# Side-chain changes in a nanobody designed against a bacterial CaMKII association-domain protein

Target sequence: MIPLPASEKEVLPVSSKSNTGDVDKEQDILELLRRQLQSVWDSDIATYRKTVAPDCSFFEWYIYPFRIDGLDFHMRELGVHREVLGGSPDPLEEPERVFEHEILQPRVQVYDKTAIVTYTFMVRAVLPDKVIHKSHNETRVFHNFGSDEEPDWKLVHCHKSPMATKDSLEVLRS

Starting nanobody (VHH) sequence: EVQLVESGGGLVQAGGSLRLSCVASGITINDFAMAWYRQPPGNERDWVATIIRGITFYADSVKGRFTVSRDNAKNTLYLQMNSLEPEDTATYYCWDFFFDIWGQGTLVTVSS

This is the structural model for those sequences.
């Protein structure tokens, strides 16, 4: 157990980086992040569309190795439209698995109408005889299309980067 | 154990066809993204195709000629390669996103 300073509020690093930073703005953005990520896991198309700018750009190495431009392209690849995919496996043919996710060590940096959010994203897969963890790093950039009084923060860029593994490093060396 | 094993490579003449297989064990392959990559001799590994929940994506150089698919009953990922060209010569690798594992590769040689 690592001792905390005199006040947990006073230690929060959010205030050390931005002259225009506001703890309330940073919490609002973290809540937006949580809602956005949950909307993907729940296949909640309406919420996801509301949180992403139409011209948003993405780096998601596991889908496409180059930049993805535009929300419409990105929505197709999320697989949130099972009815448009057709032929999806029967749930009975896919053993029930619990996939859980966690946002680890999130940090928000606010610069006027721009917010940069960084964190490690962890997915936990429960298999019949073990639990597997898979993590990668994410950077999300949000822009406030509204005002300070009536903010309208939307995702304008997402960059996902894999974490190097022993196997990945071995491929690079061979 | 989670393993990916590619097969089906070989020597083929330009204009020919070949089907690669990637057999997975220890996982059900239709849960997450899987991809085919290739490494031409003396060059870096290039992305070829991705399949995720039945949606497919292709590199421009193979679009219309290659088809990625899955067979859930056999727990196998396929790459159907048609109208092969000498520049398709490479070692082809299967990759699984979630476990971040690669197969050992299968060599495809396209002669003119």
């Amino acid at each position: 157990m690592i001792p905390l300073p005199a006040s947990e509020k006073e230690v929060l690093p959010v205030s050390s980086k931005s002259n225009t930073g506001d703890v309330d703005k940073e919490q609002d953005i973290l809540e937006l992040l949580r809602r956005q990520l949950q909307s993907v896991w729940d296949s909640d198309i309406a919420t996801y569309r509301k949180t992403v700018a139409p011209d948003c750009s993405f780096f998601e190495w596991y889908i496409y190795p180059f930049r993805i431009d535009g929300l419409d392209f990105h929505m197709r690849e999320l697989g949130v439209h099972r009815e448009v995919l057709g032929g999806s496996p029967d749930p009975l043919e896919e053993p029930e698995r619990v996939f859980e996710h966690e946002i680890l060590q999130p940090r928000v940096q606010v610069y006027d109408k721009t917010a940069i959010v960084t964190y490690t994203f962890m997915v936990r897969a429960v298999l019949p005889d073990k639990v597997i963890h898979k993590s990668h790093n994410e950077t999300r950039v949000f822009h406030n299309f509204g005002s300070d009084e009536e903010p309208d923060w939307k995702l304008v860029h997402c960059h996902k980067s894999p974490m190097a593994t022993k196997d990945s490093l071995e491929v690079l060396r061979s | 154990e989670v393993q990916l094993v590619e097969s089906g490579g070989g020597l083929v003449q330009a204009g020919g066809s070949l089907r690669l297989s990637c057999v997975a064990s220890g996982i059900t392959i239709n849960d997450f993204a899987m991809a085919w990559y290739r490494q031409p001799p003396g060059n870096e590994r290039d992305w070829v195709a991705t399949i995720i929940r039945g949606i497919t994506f292709y590199a421009d150089s193979v679009k219309g000629r290659f088809t990625v698919s899955r067979d859930n009953a056999k727990n196998t990922l396929y790459l159907q390669m048609n109208s092969l060209e000498p520049e398709d010569t490479a070692t082809y690798y299967c990759w699984d996103f979630f476990f971040d594992i690669w197969g050992q590769g299968t060599l495809v040689t396209v002669s003119s």

The target was a bacterial protein containing a calcium/calmodulin-dependent protein kinase II (CaMKII) association domain. The site comprised a largely aromatic loop (Trp61 to Pro65), a helix (Phe73 to Val84) and strands bearing Ala125, Ile132 and Lys134. Initially, the target loop was held by the binder's Ala33, Trp47, Thr50, Phe57, Trp95 and Phe97, while binder Phe98 and Phe99 lay on the strands.

All structures and binding outcomes were computed, and none was measured experimentally. Residues are numbered sequentially along each chain, without an antibody numbering scheme, and all changes refer to the binder.

## CDR1, CDR2 and the target loop

In trial 1, T28Y, N30Y, R53G and I55W together were expected to weaken binding. The original residues had made marginal target contact at most. Three became bulky aromatics, which may have been hard to accommodate, but the variant could not be placed reliably and the cause remained unresolved. The starting sequence remained the working design.

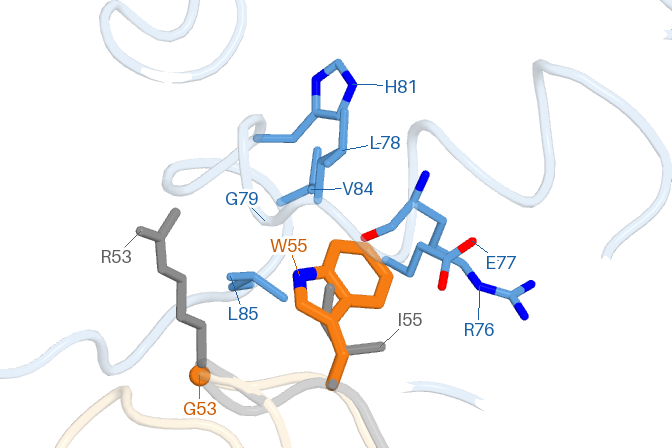
I55W and R53G overlaid on the earlier pose near target Arg76, Glu77, His81 and Leu85, with old side chains gray, new ones orange and target residues blue. Here and below, any dashes link polar atoms that lie close in one sampled model; the discussion ignores those that don't recur across predictions.

In trial 2, D31N, I52Y, G54S and F97Y were predicted to enhance affinity relative to the working design. Binder Tyr52 packed against target Ile63 and Glu77, where isoleucine had made no stable contact. Binder Tyr97 kept the packing on target Trp61 and Tyr62 and added Lys134, including a backbone hydrogen bond. D31N gave up a salt bridge to target Arg97 but removed a like charge near Glu94, and binder Ser54 only grazed target Val80. The added aromatic packing plausibly helped, although no change was isolated. All four were carried forward.

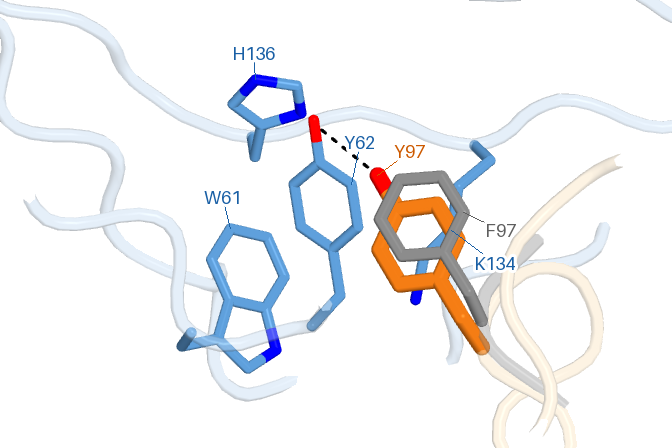
F97Y with target Trp61, Tyr62, Lys134 and His136.

## CDR3 and neighbouring CDR positions

Following A33Y, I55F, F98I and D100E in trial 3, the modelled complex showed greatly impaired binding. Binder Ala33 had sat against target Tyr62, Ile55 against the target helix and Phe98 against the strands. A tyrosine may not have fitted in the alanine's place, but no dependable pose emerged to test this. The changes were discarded.

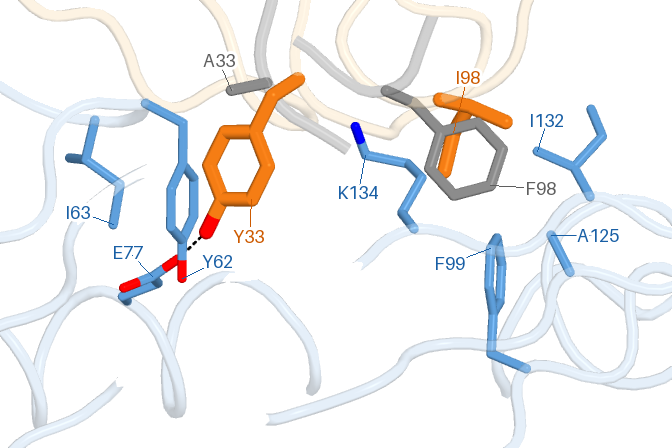
F98I and A33Y with target Tyr62, Ile63, Ala125, Ile132 and Lys134.

The S54W, F57Y, Y97W and D100N variant of trial 4 was computed to lose much of its affinity and was set aside. Binder Phe57 had packed on target Ile63 and Phe73, and binder Tyr97 on target Trp61, Tyr62 and Lys134. Enlarging these rings may have disturbed a close fit, although the pose was too uncertain to implicate any one change.

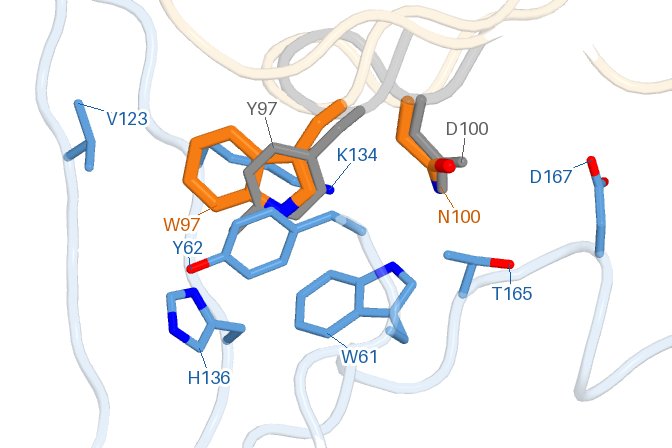
Y97W and D100N with target Trp61, Tyr62, Lys134 and Thr165.

Predicted binding after F98L, in trial 5, was about the same. The phenylalanine had covered target Val123, Ala125, Ile132 and Lys134, whereas leucine reached only Ile132. A smaller hydrophobic contact therefore seemed sufficient here. The working design kept Phe98.

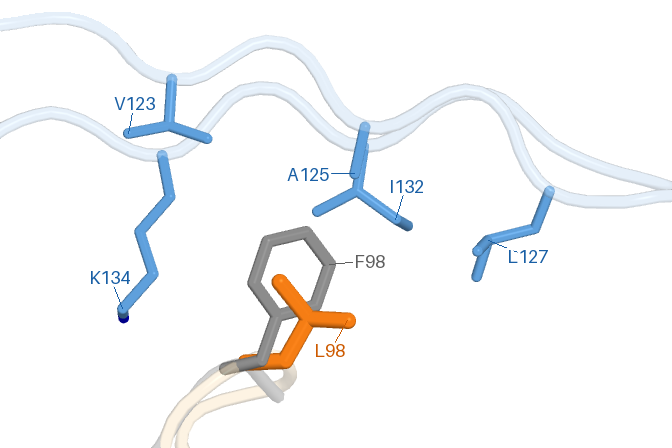
F98L with target Val123, Ala125, Ile132 and Lys134.

## CDR2 and the target helix

In trial 6, R53G alone was expected to strengthen binding greatly. The arginine had packed on target His81, while glycine merely brushed Glu83 and Val84. New contacts appeared nearby: binder Phe32 reached target Val84 and Leu85, and binder Tyr52 reached target Val80, although binder Phe99 lost its packing on target Ile132. Removing the long side chain probably let its neighbours settle onto the helix, a benefit hidden among the changes of trial 1. R53G was adopted.

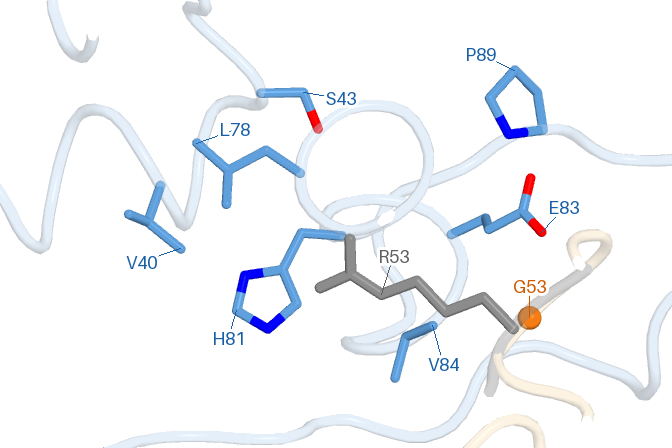
R53G with target His81, Glu83 and Val84.

In trial 7, I55V was predicted to roughly preserve the working design's affinity. Valine still packed on target Arg76 and Val80 but no longer on Glu77, suggesting that isoleucine's extra carbon contributed little. Ile55 stayed.

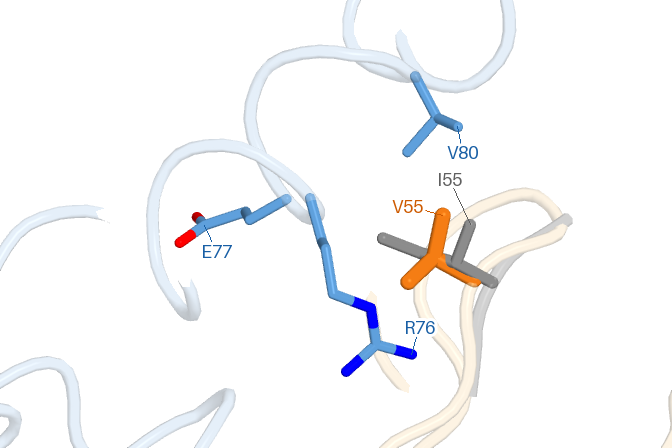
I55V with target Arg76, Glu77 and Val80.

Following I29R and Y52L in trial 8, modelled binding was severely impaired. Binder Arg29, like the isoleucine before it, scarcely met the target. Binder Leu52 kept contact with target Ile63, Glu77 and Val84, but lost the tyrosine's packing on Val80 and His81 and its hydrogen bond to His81. The pose shifted, and binder Phe32 left target Val84. Loss of the ring was the likelier cause, though an arginine might also have unsettled CDR1. Neither change was kept.

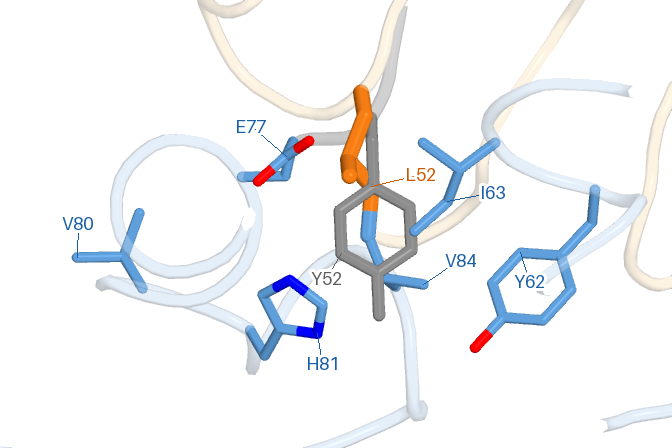
Y52L with target Ile63, Glu77, Val80, His81 and Val84.

The I55S and F99Y variant of trial 9 was computed to gain affinity. Where isoleucine had only packed on the helix, binder Ser55 formed hydrogen bonds to target Arg76 and Glu77 and packed on Phe73 and Glu77. A small hydroxyl side chain plausibly suited this charged pair. Binder Tyr99 packed on target Ile132, which phenylalanine had only skimmed. In the shifted pose, binder Asn30 met target Val84 and binder Asn31 hydrogen-bonded to target Glu83, while binder Tyr52 released target His81. Both changes were carried forward, their contributions unseparated.

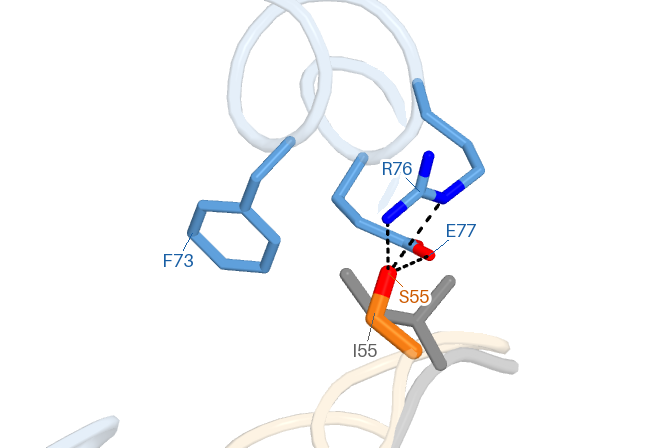
I55S with target Phe73, Arg76 and Glu77, the earlier binder overlaid on the new pose.

Predicted binding after G53F and Y58R, in trial 10, was much weaker. Binder Phe53 packed on target Glu77 and His81, but the pose moved and binder Asn30 and Asn31 lost target Val84 and Glu83. Binder Arg58 lacked the tyrosine's faint contact with target Tyr64. Together with trial 6, this suggested that bulk at position 53 obstructed the fit to the helix, although Y58R may have contributed. Both changes were dropped.

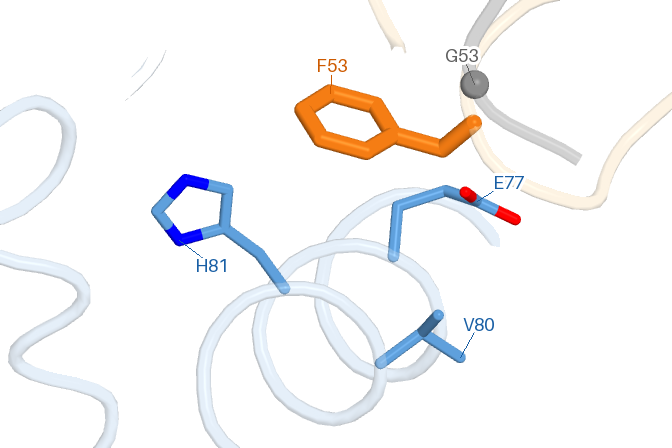
G53F with target Glu77, Val80 and His81.

## The junction of loop and helix

In trial 11, F57M was expected to weaken binding substantially. Methionine touched the same target residues as phenylalanine (Ile63, Tyr64 and Phe73), so the local contacts did not explain the result. Farther away, binder Asn30 lost target Val84, Asn31 its hydrogen bond to target Glu83, and Phe32 its packing on target Val80. The rigid ring may have braced the binder in a way that a flexible chain could not. Phe57 was retained.

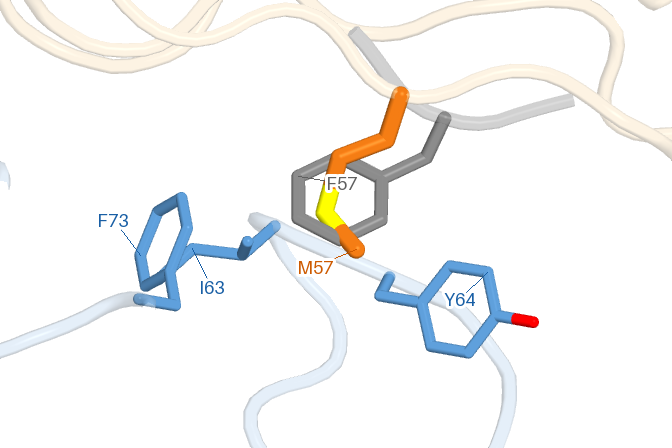
F57M with target Ile63, Tyr64 and Phe73.

In trial 12, A33V, F57L, Y97F and F98G were predicted to reduce affinity sharply relative to the working design. The first three positions had all engaged the target loop, and binder Phe98 had covered target Ala125 and Ile132. No reliable pose was obtained. Removing the ring at position 57 was a plausible factor given trial 11, as was losing the whole side chain at 98. None of the changes was kept.

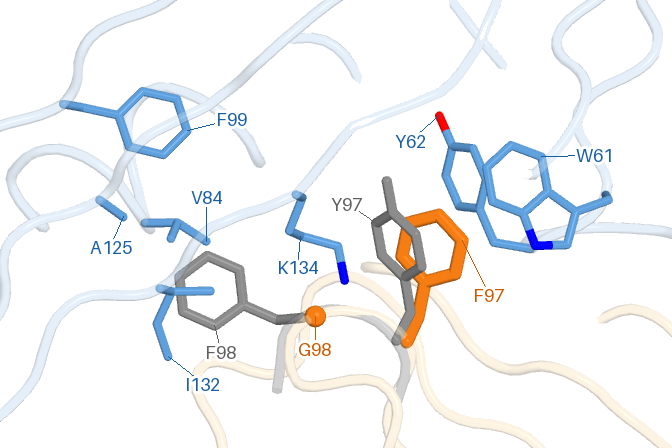
Y97F and F98G overlaid on the earlier pose near target Trp61, Tyr62, Ala125, Ile132 and Lys134.

Following I27E and Y52W in trial 13, the modelled complex bound far less well. Binder Glu27 formed salt bridges with target Arg97 and Lys130, where isoleucine had only grazed Lys130. Binder Trp52 gained target Tyr62 and His81 but lost Phe73. The pose shifted, separating binder Asn30 from target Val84 and Asn31 from target Glu83. Either the larger ring or the new charge pairing could have displaced the binder, and both changes were discarded.

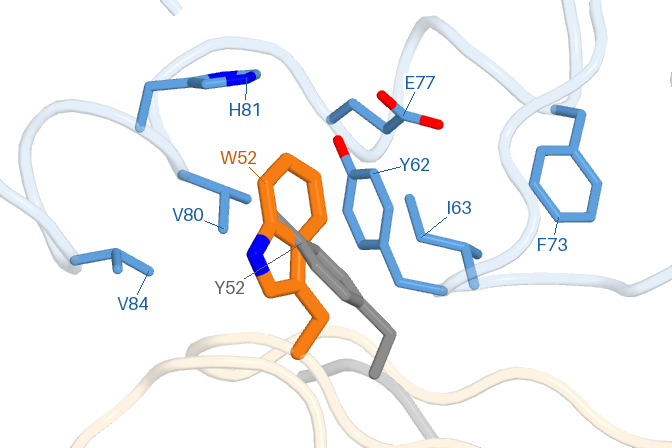
Y52W with target Tyr62, Ile63, Phe73, Glu77, Val80 and His81.

The Y52V variant of trial 14 was computed to lose considerable affinity and was not kept. Tyrosine had spanned target Ile63, Phe73, Glu77 and Val80, whereas valine made only glancing contact with Tyr62 and Ile63. Binder Asn30 and Asn31 again lost their respective partners, although Asn31 reached target Val84. Valine was presumably too short to bridge loop and helix.

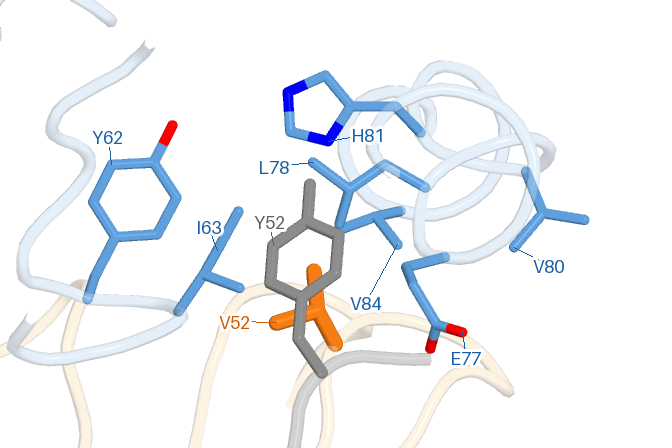
Y52V with target Tyr62, Ile63, Glu77 and Val80.

## The CDR3 periphery

Predicted binding after D100A, in trial 15, was essentially unchanged. The aspartate had lain at the fringe of target Lys134 and Ser168, and alanine still brushed Lys134, so the charge appeared dispensable. Asp100 stayed.

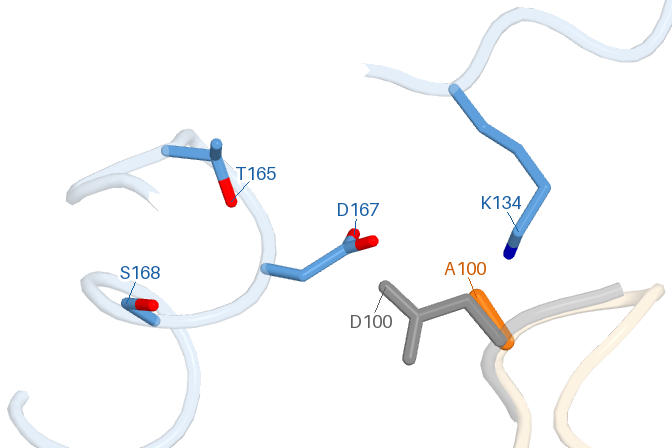
D100A with target Lys134, Thr165, Asp167 and Ser168.

## The interface as a whole

The best design was that of trial 9, carrying D31N, I52Y, R53G, G54S, I55S, F97Y and F99Y. Its interface was modelled with confidence, and it was predicted to bind far better than the starting nanobody.

Final sequence: EVQLVESGGGLVQAGGSLRLSCVASGITINNFAMAWYRQPPGNERDWVATIYGSSTFYADSVKGRFTVSRDNAKNTLYLQMNSLEPEDTATYYCWDYFYDIWGQGTLVTVSS

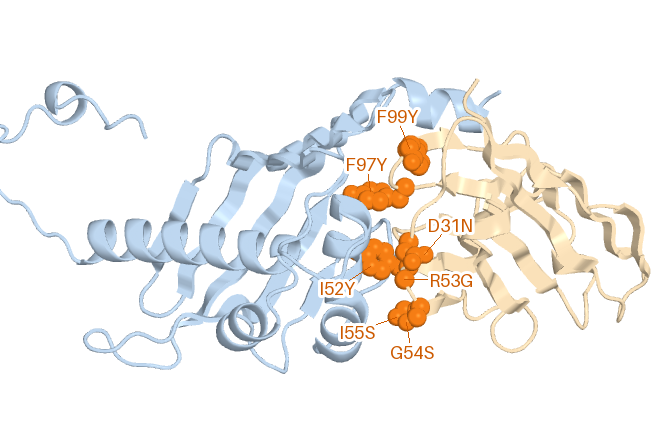
The final complex, with the target pale blue, the binder pale orange and side chains differing from the start shown as orange spheres.

The predictions favored aromatic residues around the target's Trp61 to Pro65 loop, particularly binder Tyr52 and Phe57, which both bridged target Ile63 and Phe73. Binder Trp47, Thr50, Trp95, Tyr97 and the small Ala33 completed this contact, although none was varied alone. Along the helix, the favored design had glycine at binder position 53 and serines at 54 and 55 for hydrogen bonding to target Glu77 and, from Ser55, Arg76. This arrangement let binder residues 30 to 32 lie against target Val80 to Val84. On the strands, binder Phe98 and Tyr99 covered target Ile132, with leucine tolerated at 98 in an earlier design and alanine tolerated at 100.

The predictions disfavored aliphatic residues at binder position 52, methionine at 57 and arginine at 53. Phenylalanine at 53 and tryptophan at 52 also fared poorly, though only in paired changes. New contacts did not improve predicted binding when they came at the expense of CDR1's fit to the helix.